Antibody Fv variants against an ATP synthase delta/epsilon subunit

A lysine on a short loop of the target reaches between the antibody's VH and VL domains and meets side chains from both. The target is the ATP synthase F1 complex delta/epsilon subunit N-terminal domain-containing protein from the Microgenomates group.

Target sequence: MDTLQVRIVSPKGEVFKGEATAVSSRNSVGNFDILPQHANFVTLVRSEKIVVRLISGKAVEFKYDLAIVHAGLGKVDIYTDVPEEMTAK

Starting Fv: VH: QVQLQQSGAELVRPGASVTLSCKASGYSITDLIMHWVKQTPVHGLEWIGTIIPNIGRTAYNQKFKGKAILTAGKSSSTAYMELRSLTSEDSAVYYCTGIIGDSEYWGQGTLVTVSA VL: DVVMTQTPLSLPVSLGDQASISCRSSQSLVDSNGNINLHWYLQKPGQSPNLLIYKVSNRYSGVPDRFSGSGSGTDFTLKISRVEAEDLGVYFCSQNRPMPLTFGGGTKLEIK

Structure prediction before any mutation:
């Protein structure tokens, strides 16, 4: 079955790496889910839980003041602890 | 083996521009966050800016906005820094640096000399 | 911007001496997770900076146990219990949160 390769990366290193079936959170528009076969996108998550559902069935939760979530090519890369300036294109 | 390999020394004239490169070998640049740092005897180490090559997002020290432009080529696994409108104040050693896994890597530095 | 102030600027020693380098930040370096984002680097002659200590007291991989870091709040110290020739160079403290990233002015460890 299709899965997601999830990484959480900060300027000071990789916080998390794992294989998952879904990533769920909330942005300024509302709740969202990232599943395998997702479209490419970038979104911002501010002080909301990011839930990573592992292939084991367990869910792991993360929370950051600011996270940039990039979904694409079967990957979810989550950038934490980055300058606010990076939220602008 | 992971390395950040920087381009060679530059001798340039005032008013010109120069582009420095930093190639990630042994690892994909898309998997890291990269910083650029200036070093001079007078000011020591100064952060110029940061790029996330995978998504092209950048942040700059206010001191270097308009002076430095950070970009990256994902297929070449290379980060770039353009320095514009060079003056003698831009003469320095410039480093790229980033963390891959649990290890911090620095390029070897690129000397830029701005001379009339 | 967070100002990082190092003392002394120059620290002459004999091999085998104990050395102590101070770094003071202009504001707290504690992040929302309780981490203290103060780091130490050594730049040996002709080299780029090399990480020694991260988050106050954690030795980076391959760093000898004669190096130790301590401190809290805004006052931090790097100690070298017995200086060896390979320890000579310029030491920098740095912080990477809050932004912008800032560095201390450096302390040159050199032979008397």
């Amino acid at each position: 079955m299709d899965t997601l390769q999830v990484r959480i990366v900060s300027p000071k290193g990789e916080v998390f790496k794992g294989e998952a079936t879904a990533v769920s959170s909330r942005n300024s528009v509302g709740n969202f889910d990232i599943l395998p076969q997702h479209a490419n996108f970038v979104t911002l998550v501010r002080s909301e839980k990011i839930v990573v559902r592992l292939i084991s069935g367990k869910a792991v939760e993360f929370k950051y003041d600011l996270a940039i979530v990039h979904a694409g090519l079967g990957k979810v890369d989550i950038y934490t602890d980055v300058p606010e300036e990076m939220t602008a294109k | 083996q992971v390395q950040l390999q920087q381009s060679g020394a530059e001798l340039v004239r005032p008013g010109a521009s120069v582009t420095l490169s930093c190639k990630a070998s042994g690892y994909s640049i898309t998997d890291l966050i990269m910083h650029w740092v200036k070093q001079t005897p007078v000011h020591g180490l100064e952060w110029i800016g940061t790029i996330i090559p995978n998504i092209g997002r950048t942040a700059y020290n206010q001191k270097f906005k308009g002076k430095a432009i950070l970009t990256a080529g994902k297929s070449s696994s290379t980060a770039y820094m353009e320095l514009r409108s060079l003056t003698s104040e831009d003469s320095a050693v410039y480093y790229c640096t980033g963390i891959i896994g649990d290890s911090e890597y620095w390029g070897q530095g690129t000397l830029v000399t701005v001379s009339a | 911007d967070v100002v990082m102030t190092q003392t002394p600027l120059s620290l002459p020693v004999s091999l085998g001496d104990q050395a102590s380098i101070s770094c003071r930040s202009s504001q707290s370096l504690v992040d929302s997770n309780g981490n203290i984002n103060l780091h130490w680097y050594l730049q040996k002659p002709g080299q780029s900076p090399n990480l020694l200590i991260y988050k106050v007291s954690n030795r980076y991989s391959g760093v000898p146990d004669r190096f130790s870091g301590s401190g809290s709040g805004t006052d931090f110290t790097l100690k070298i219990s017995r200086v060896e020739a390979e320890d000579l160079g310029v030491y920098f403290c740095s912080q990477n949160r809050p932004m912008p990233l800032t560095f201390g002015g450096g302390t040159k460890l050199e032979i008397k």

Residues are numbered sequentially along each chain, not by an antibody scheme. Binder residues carry the label VH or VL, and unlabeled residues belong to the target. All structures and effects on binding are computed estimates, and none has been tested by experiment.

In the starting design that lysine, K12, forms a salt bridge with VH E104 and a hydrogen bond with VL Y41, with VH I99 and VL H39 alongside it. CDR-H2 covers the strand residues H70, D77 and Y79 and extends to a helix containing E85, M86 and T87. CDR-L3 meets the loop residues D81 and P83. Each variant is built from the best design so far and compared with it.

1. Substituting N to Q at position 37 of VL is expected to enhance affinity. The asparagine in CDR-L1 has no stable contact with the target, while glutamine, one methylene longer, just grazes K12. Elsewhere, VL R97 loses its packing and salt bridge with D81. These contacts do not readily explain the gain, but the substitution is carried forward.

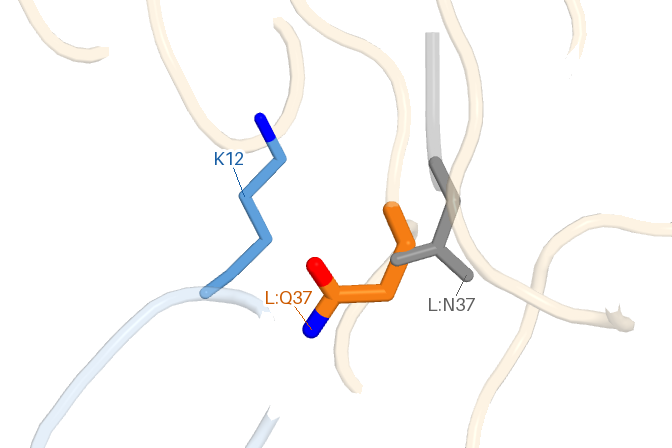
N to Q at VL position 37 is shown with target K12, the old side chain in gray, the new one in orange and the target in blue. Dashes in these pictures mark polar contacts in a single prediction; the text counts only contacts that most of the models share.

2. With N to K at position 54 of VH, the Fv is more likely to bind, by the model. This CDR-H2 asparagine makes hydrogen bonds to D77 and Y79. Lysine instead lies against H70 and D77 and forms a salt bridge with the aspartate. It also comes near the positive charges of R7 and K75, so the ion pair and added packing appear to outweigh some repulsion. The lysine is kept.

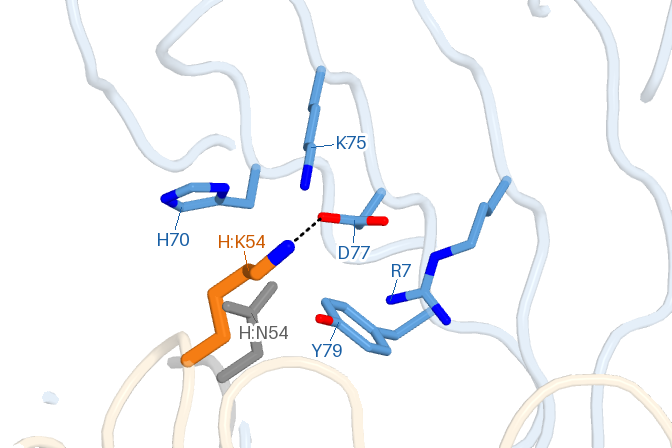
N to K at VH position 54 appears among target R7, H70, K75, D77 and Y79.

3. This variant combines I to S at position 55 and R to K at position 57, both in VH, and is expected to reduce affinity sharply. In CDR-H2, VH I55 rests on H70 and Y79, while VH R57 lies against M86 and A88 and hydrogen-bonds to the backbone of M86 and T87. The variant cannot be placed reliably on the target, so its contacts are unknown. Serine offers less nonpolar surface and lysine lacks arginine's broad hydrogen-bonding group, so either could contribute. Neither is retained.

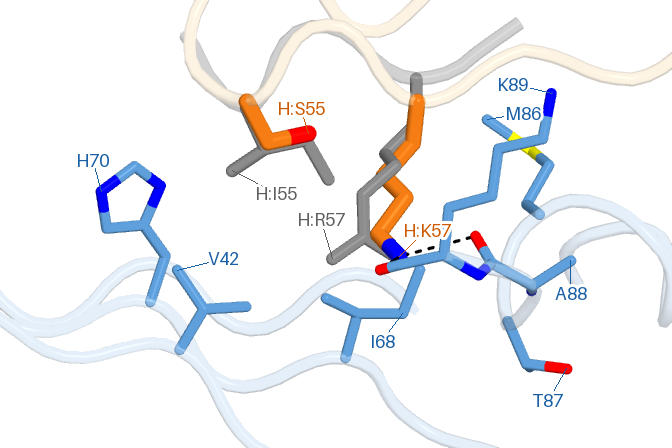
I to S at VH position 55 and R to K at VH position 57 are drawn with target residues including I68, H70, M86 and T87.

4. Together, I to F at position 100 of VH and M to F at position 99 of VL are expected to enhance affinity. In CDR-H3, the isoleucine has no persistent contact, and its replacement only brushes R7. In CDR-L3, methionine touches P83, whereas phenylalanine spans P11, V82 and P83. VL D31 also gains contact with D81. An aromatic ring suits a nonpolar patch of proline and valine, although the shares of the two substitutions cannot be separated here. Both join VL Q37 and VH K54 in the best design so far.

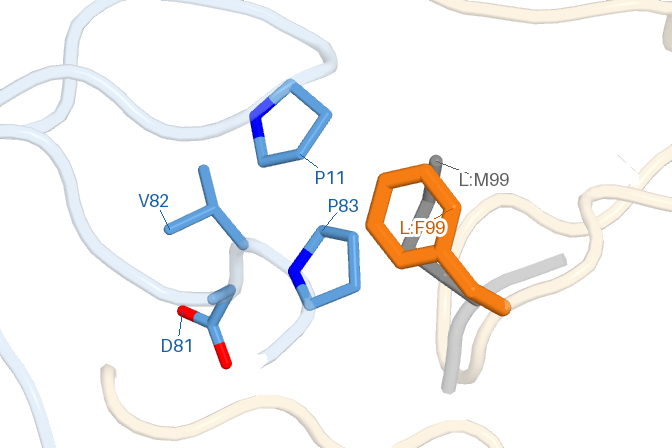
M to F at VL position 99 is shown beside target P11, D81, V82 and P83.

5. Changing F to Y at position 99 of VL makes binding less likely, by the model. Tyrosine stays against V82 and P83 and adds a hydrogen bond to the D81 backbone, but gives up P11. Hydrogen bonds also disappear between VH H35 and the P11 backbone, the VL S32 backbone and D81, and VL N33 and Y64. Accommodating the hydroxyl seems to cost more in its surroundings than the new bond returns. Phenylalanine stays.

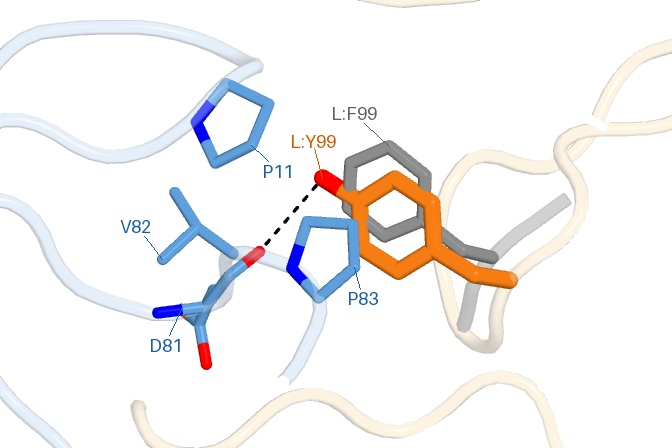
Target P11, D81, V82 and P83 accompany F to Y at VL position 99.

6. Pairing K to R at position 54 of VH with F to V at position 99 of VL is expected to reduce affinity. Arginine preserves the D77 salt bridge and the H70 contact, though it no longer packs against D77. Valine reaches only P83, leaving P11 and V82. Elsewhere VH I99 loses K12, while VH I33 gains P11 and VL Q37 gains K12. Poorer coverage of the nonpolar patch is a plausible cause, though this pair does not isolate it. Both substitutions are dropped.

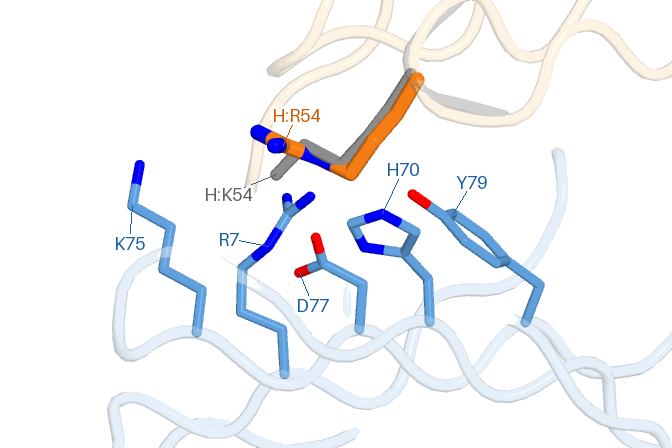
K to R at VH position 54 is drawn with target R7, H70, K75, D77 and Y79.

7. A variant with K to P at position 54 and E to W at position 104, both in VH, is less likely to bind, by the model. Proline gives up the D77 salt bridge and only skims H70 and Y79. In CDR-H3, tryptophan trades the K12 salt bridge for a glancing contact with P11. CDR-L1 also loses contacts with Y64 and D81. A new salt bridge from VH D31 to K75 and packing of VL Q37 against K12 apparently fail to compensate. The best design so far stands.

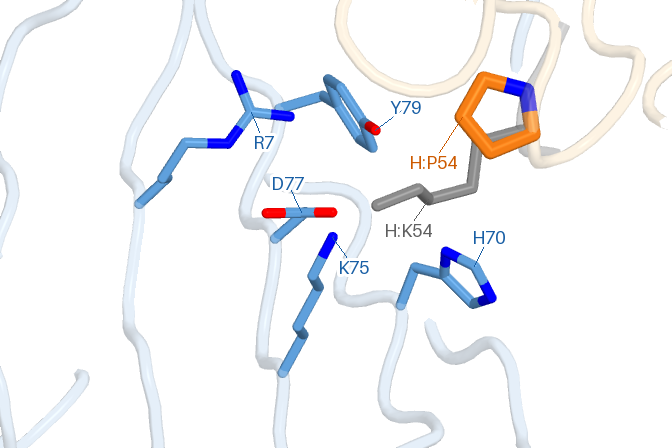
K to P at VH position 54 is shown with target R7, H70, K75, D77 and Y79.

8. Predicted affinity is about the same after G to E at position 101 of VH. Both residues form a backbone-to-backbone hydrogen bond from CDR-H3 to E14. Glutamate adds packing against E14 and a salt bridge with K17, but also puts its negative charge near that of E14. Elsewhere, VH I33 gains P11 and VL D31 loses its packing against D81. The gains and costs may simply cancel, and glycine is retained.

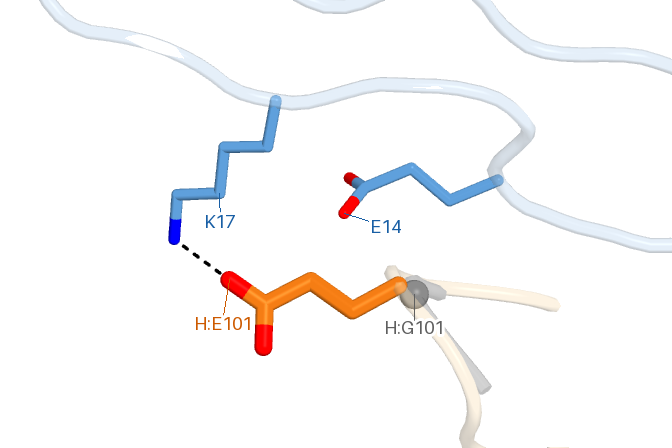
G to E at VH position 101 appears with target E14 and K17.

9. Introducing H to Y at position 35 of VH and H to Q at position 39 of VL is expected to reduce affinity. The CDR-H1 histidine hydrogen-bonds to the P11 backbone, while the larger tyrosine bonds to K12 instead. The CDR-L1 glutamine lies against K12, as its predecessor does. Since VL F99 also loses P11, a looser fit around that proline may be responsible, but neither substitution can be singled out. Both histidines remain.

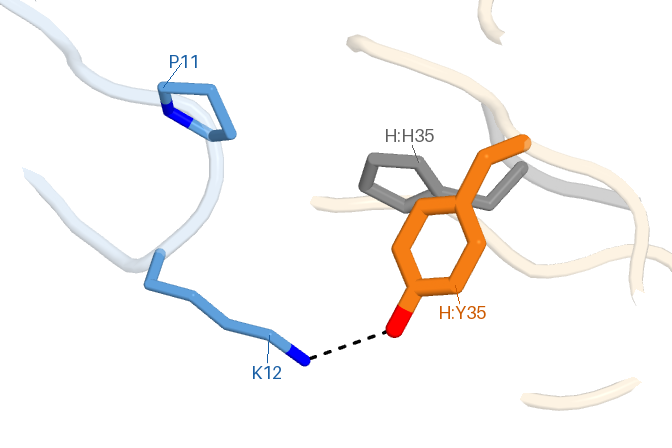
H to Y at VH position 35 is shown next to target P11 and K12.

10. With H to V at position 35 and I to Y at position 55, both in VH, the Fv is far less likely to bind, by the model. No trustworthy arrangement of the complex emerges, so only the old contacts offer clues. A valine side chain cannot replace the histidine's hydrogen bond to the P11 backbone, and tyrosine may fit poorly where isoleucine meets H70 and Y79. The variant is set aside.

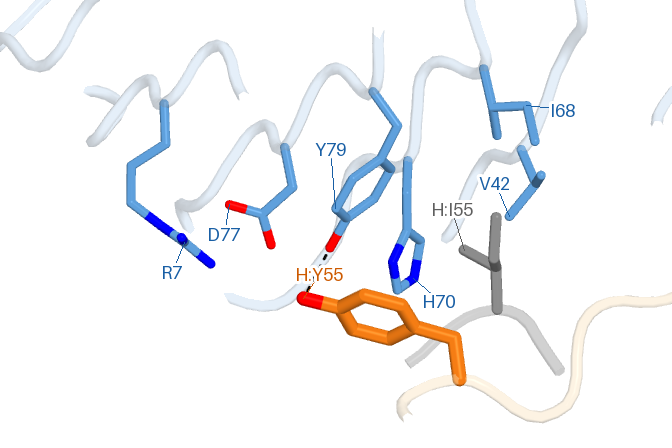
I to Y at VH position 55 is drawn with target residues including I68, H70, D77 and Y79.

11. The substitution P to K at position 98 of VL is expected to reduce affinity greatly. Neither residue makes lasting contact with the target, so direct interactions do not explain the result. Proline restricts the backbone and may hold CDR-L3 in a useful shape between VL R97 and VL F99. Changes elsewhere fit an indirect effect: VL D31 and VL S32 lose their packing against D81 and Y64, respectively, while VH I99 gains G13. Proline is kept.

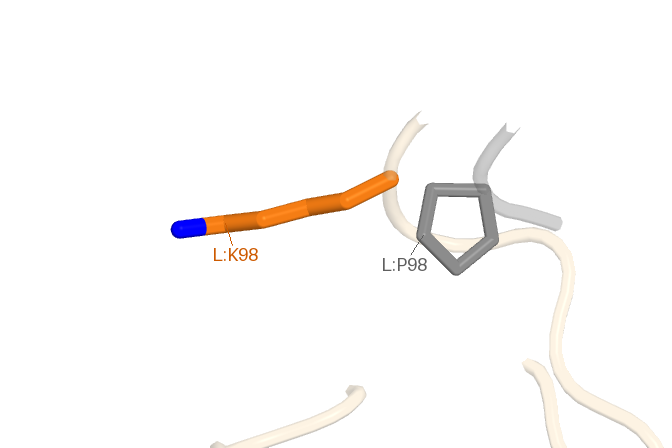
P to K at VL position 98 is shown with no target residue near enough to draw.

12. By the model, R to L at position 57 of VH makes binding much less likely. Leucine keeps the M86 contact and meets I68 in place of A88, but its side chain cannot donate hydrogen bonds to the backbone of M86 and T87. The salt bridge between VL R97 and D81 also disappears. Arginine is well suited to exposed carbonyls at a helix end, and nonpolar contact seems a poor replacement. VH R57 stays.

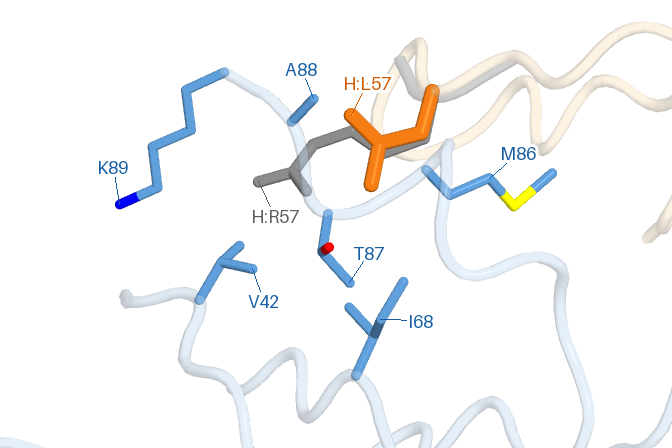
R to L at VH position 57 appears with target residues including I68, M86, T87 and A88.

13. Changing E to Q at position 104 of VH is expected to reduce affinity severely. Glutamine is nearly the same size but neutral, and the K12 salt bridge gives way to no consistent contact. CDR-L1 also loses contacts with Y64 and D81, while VH D31 gains a backbone hydrogen bond to R7 and VH I99 reaches G13. So large an effect from so small a change suggests that K12 needs a countercharge when it sits between the domains. Glutamate is retained.

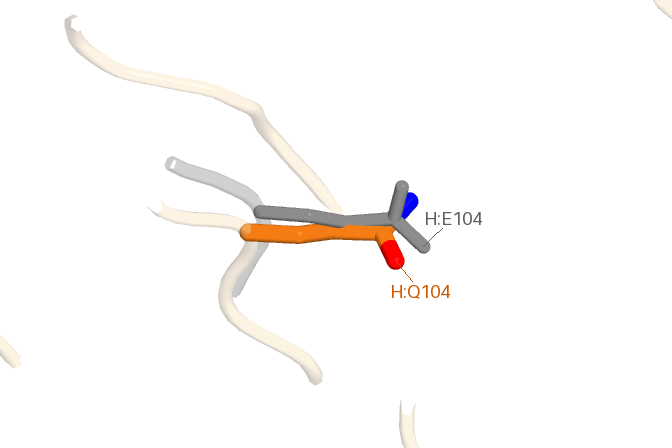
E to Q at VH position 104 is shown with the old binder overlaid on the new pose and no target residue close enough to draw.

14. The Fv is about as likely to bind, by the model, with I to T at position 33 of VH. This CDR-H1 isoleucine rests against V9 and Y79, whereas threonine makes only faint contact with V9 and P11. The lost packing apparently matters little, perhaps because other residues also cover Y79 and threonine retains a beta-branched shape. With no clear gain, the substitution is not adopted.

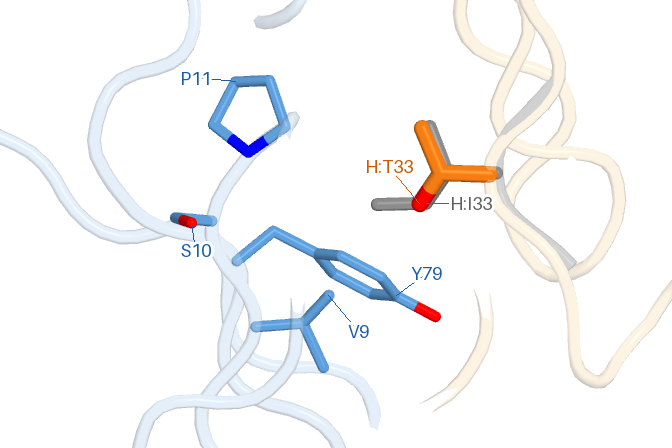
I to T at VH position 33 is drawn beside target V9, S10, P11 and Y79.

15. Combining K to R at position 54 with I to V at position 99, both in VH, is expected to leave affinity about unchanged. Arginine reproduces the lysine's packing against H70 and D77, its salt bridge and its proximity to R7 and K75. Valine in CDR-H3 still lies against K12. This tolerance of arginine points indirectly to the VL valine as the likelier liability in variant 6. Neither substitution is carried forward.

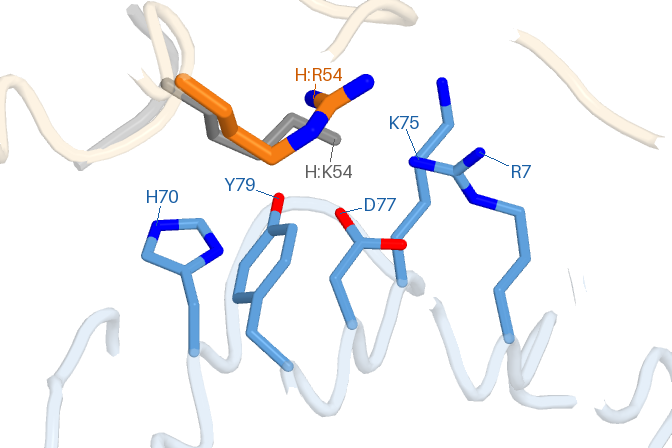
Target R7, H70, K75, D77 and Y79 are shown around K to R at VH position 54.

16. Substituting A to N at position 59 of VH is expected to reduce affinity. Both residues contact P83, E85 and M86 from CDR-H2, so the immediate partners give no explanation. Farther away, VL F99 loses V82, VH K54 is no longer close to K75, and VH I33 and VL Q37 gain packing against P11 and K12, respectively. The larger, polar side chain may nudge the target out of a snug fit. Alanine remains.

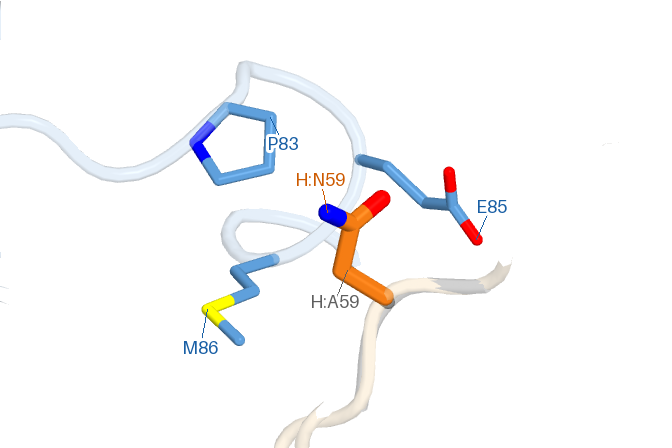
A to N at VH position 59 appears with target P83, E85 and M86.

The best design overall is variant 4. It carries N to K at position 54 and I to F at position 100 of VH, with N to Q at position 37 and M to F at position 99 of VL. By the model, it is far more likely to bind than the starting Fv, and its interface is predicted with confidence.

Final Fv: VH: QVQLQQSGAELVRPGASVTLSCKASGYSITDLIMHWVKQTPVHGLEWIGTIIPKIGRTAYNQKFKGKAILTAGKSSSTAYMELRSLTSEDSAVYYCTGIFGDSEYWGQGTLVTVSA VL: DVVMTQTPLSLPVSLGDQASISCRSSQSLVDSNGNIQLHWYLQKPGQSPNLLIYKVSNRYSGVPDRFSGSGSGTDFTLKISRVEAEDLGVYFCSQNRPFPLTFGGGTKLEIK

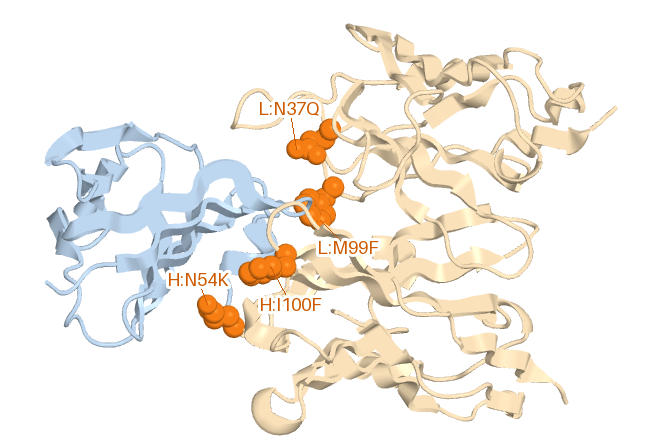
The whole final complex is shown with the target in pale blue, the binder in pale orange and the side chains that differ from the start as orange spheres.

Against this target, the predictions most clearly favor a negative charge at VH 104 to pair with K12, arginine at VH 57 to bond with the backbone of M86 and T87, and proline at VL 98, probably for loop shape. They also favor a long, positive side chain at VH 54 facing D77, phenylalanine at VL 99 across P11, V82 and P83, and a small residue at VH 59. Glutamine is preferred to asparagine at VL 37, for reasons the contacts leave unclear. Support for VH H35, VH I55, VH F100 and VL H39 is less direct, since it comes only from paired substitutions.

The model tolerates threonine at VH 33, glutamate at VH 101, and valine at VH 99 alongside arginine at VH 54. It disfavors neutralizing the partner of K12, exchanging hydrogen bonds to the helix for nonpolar contact, replacing the CDR-L3 proline with lysine, and adding polar bulk at VL 99 or VH 59.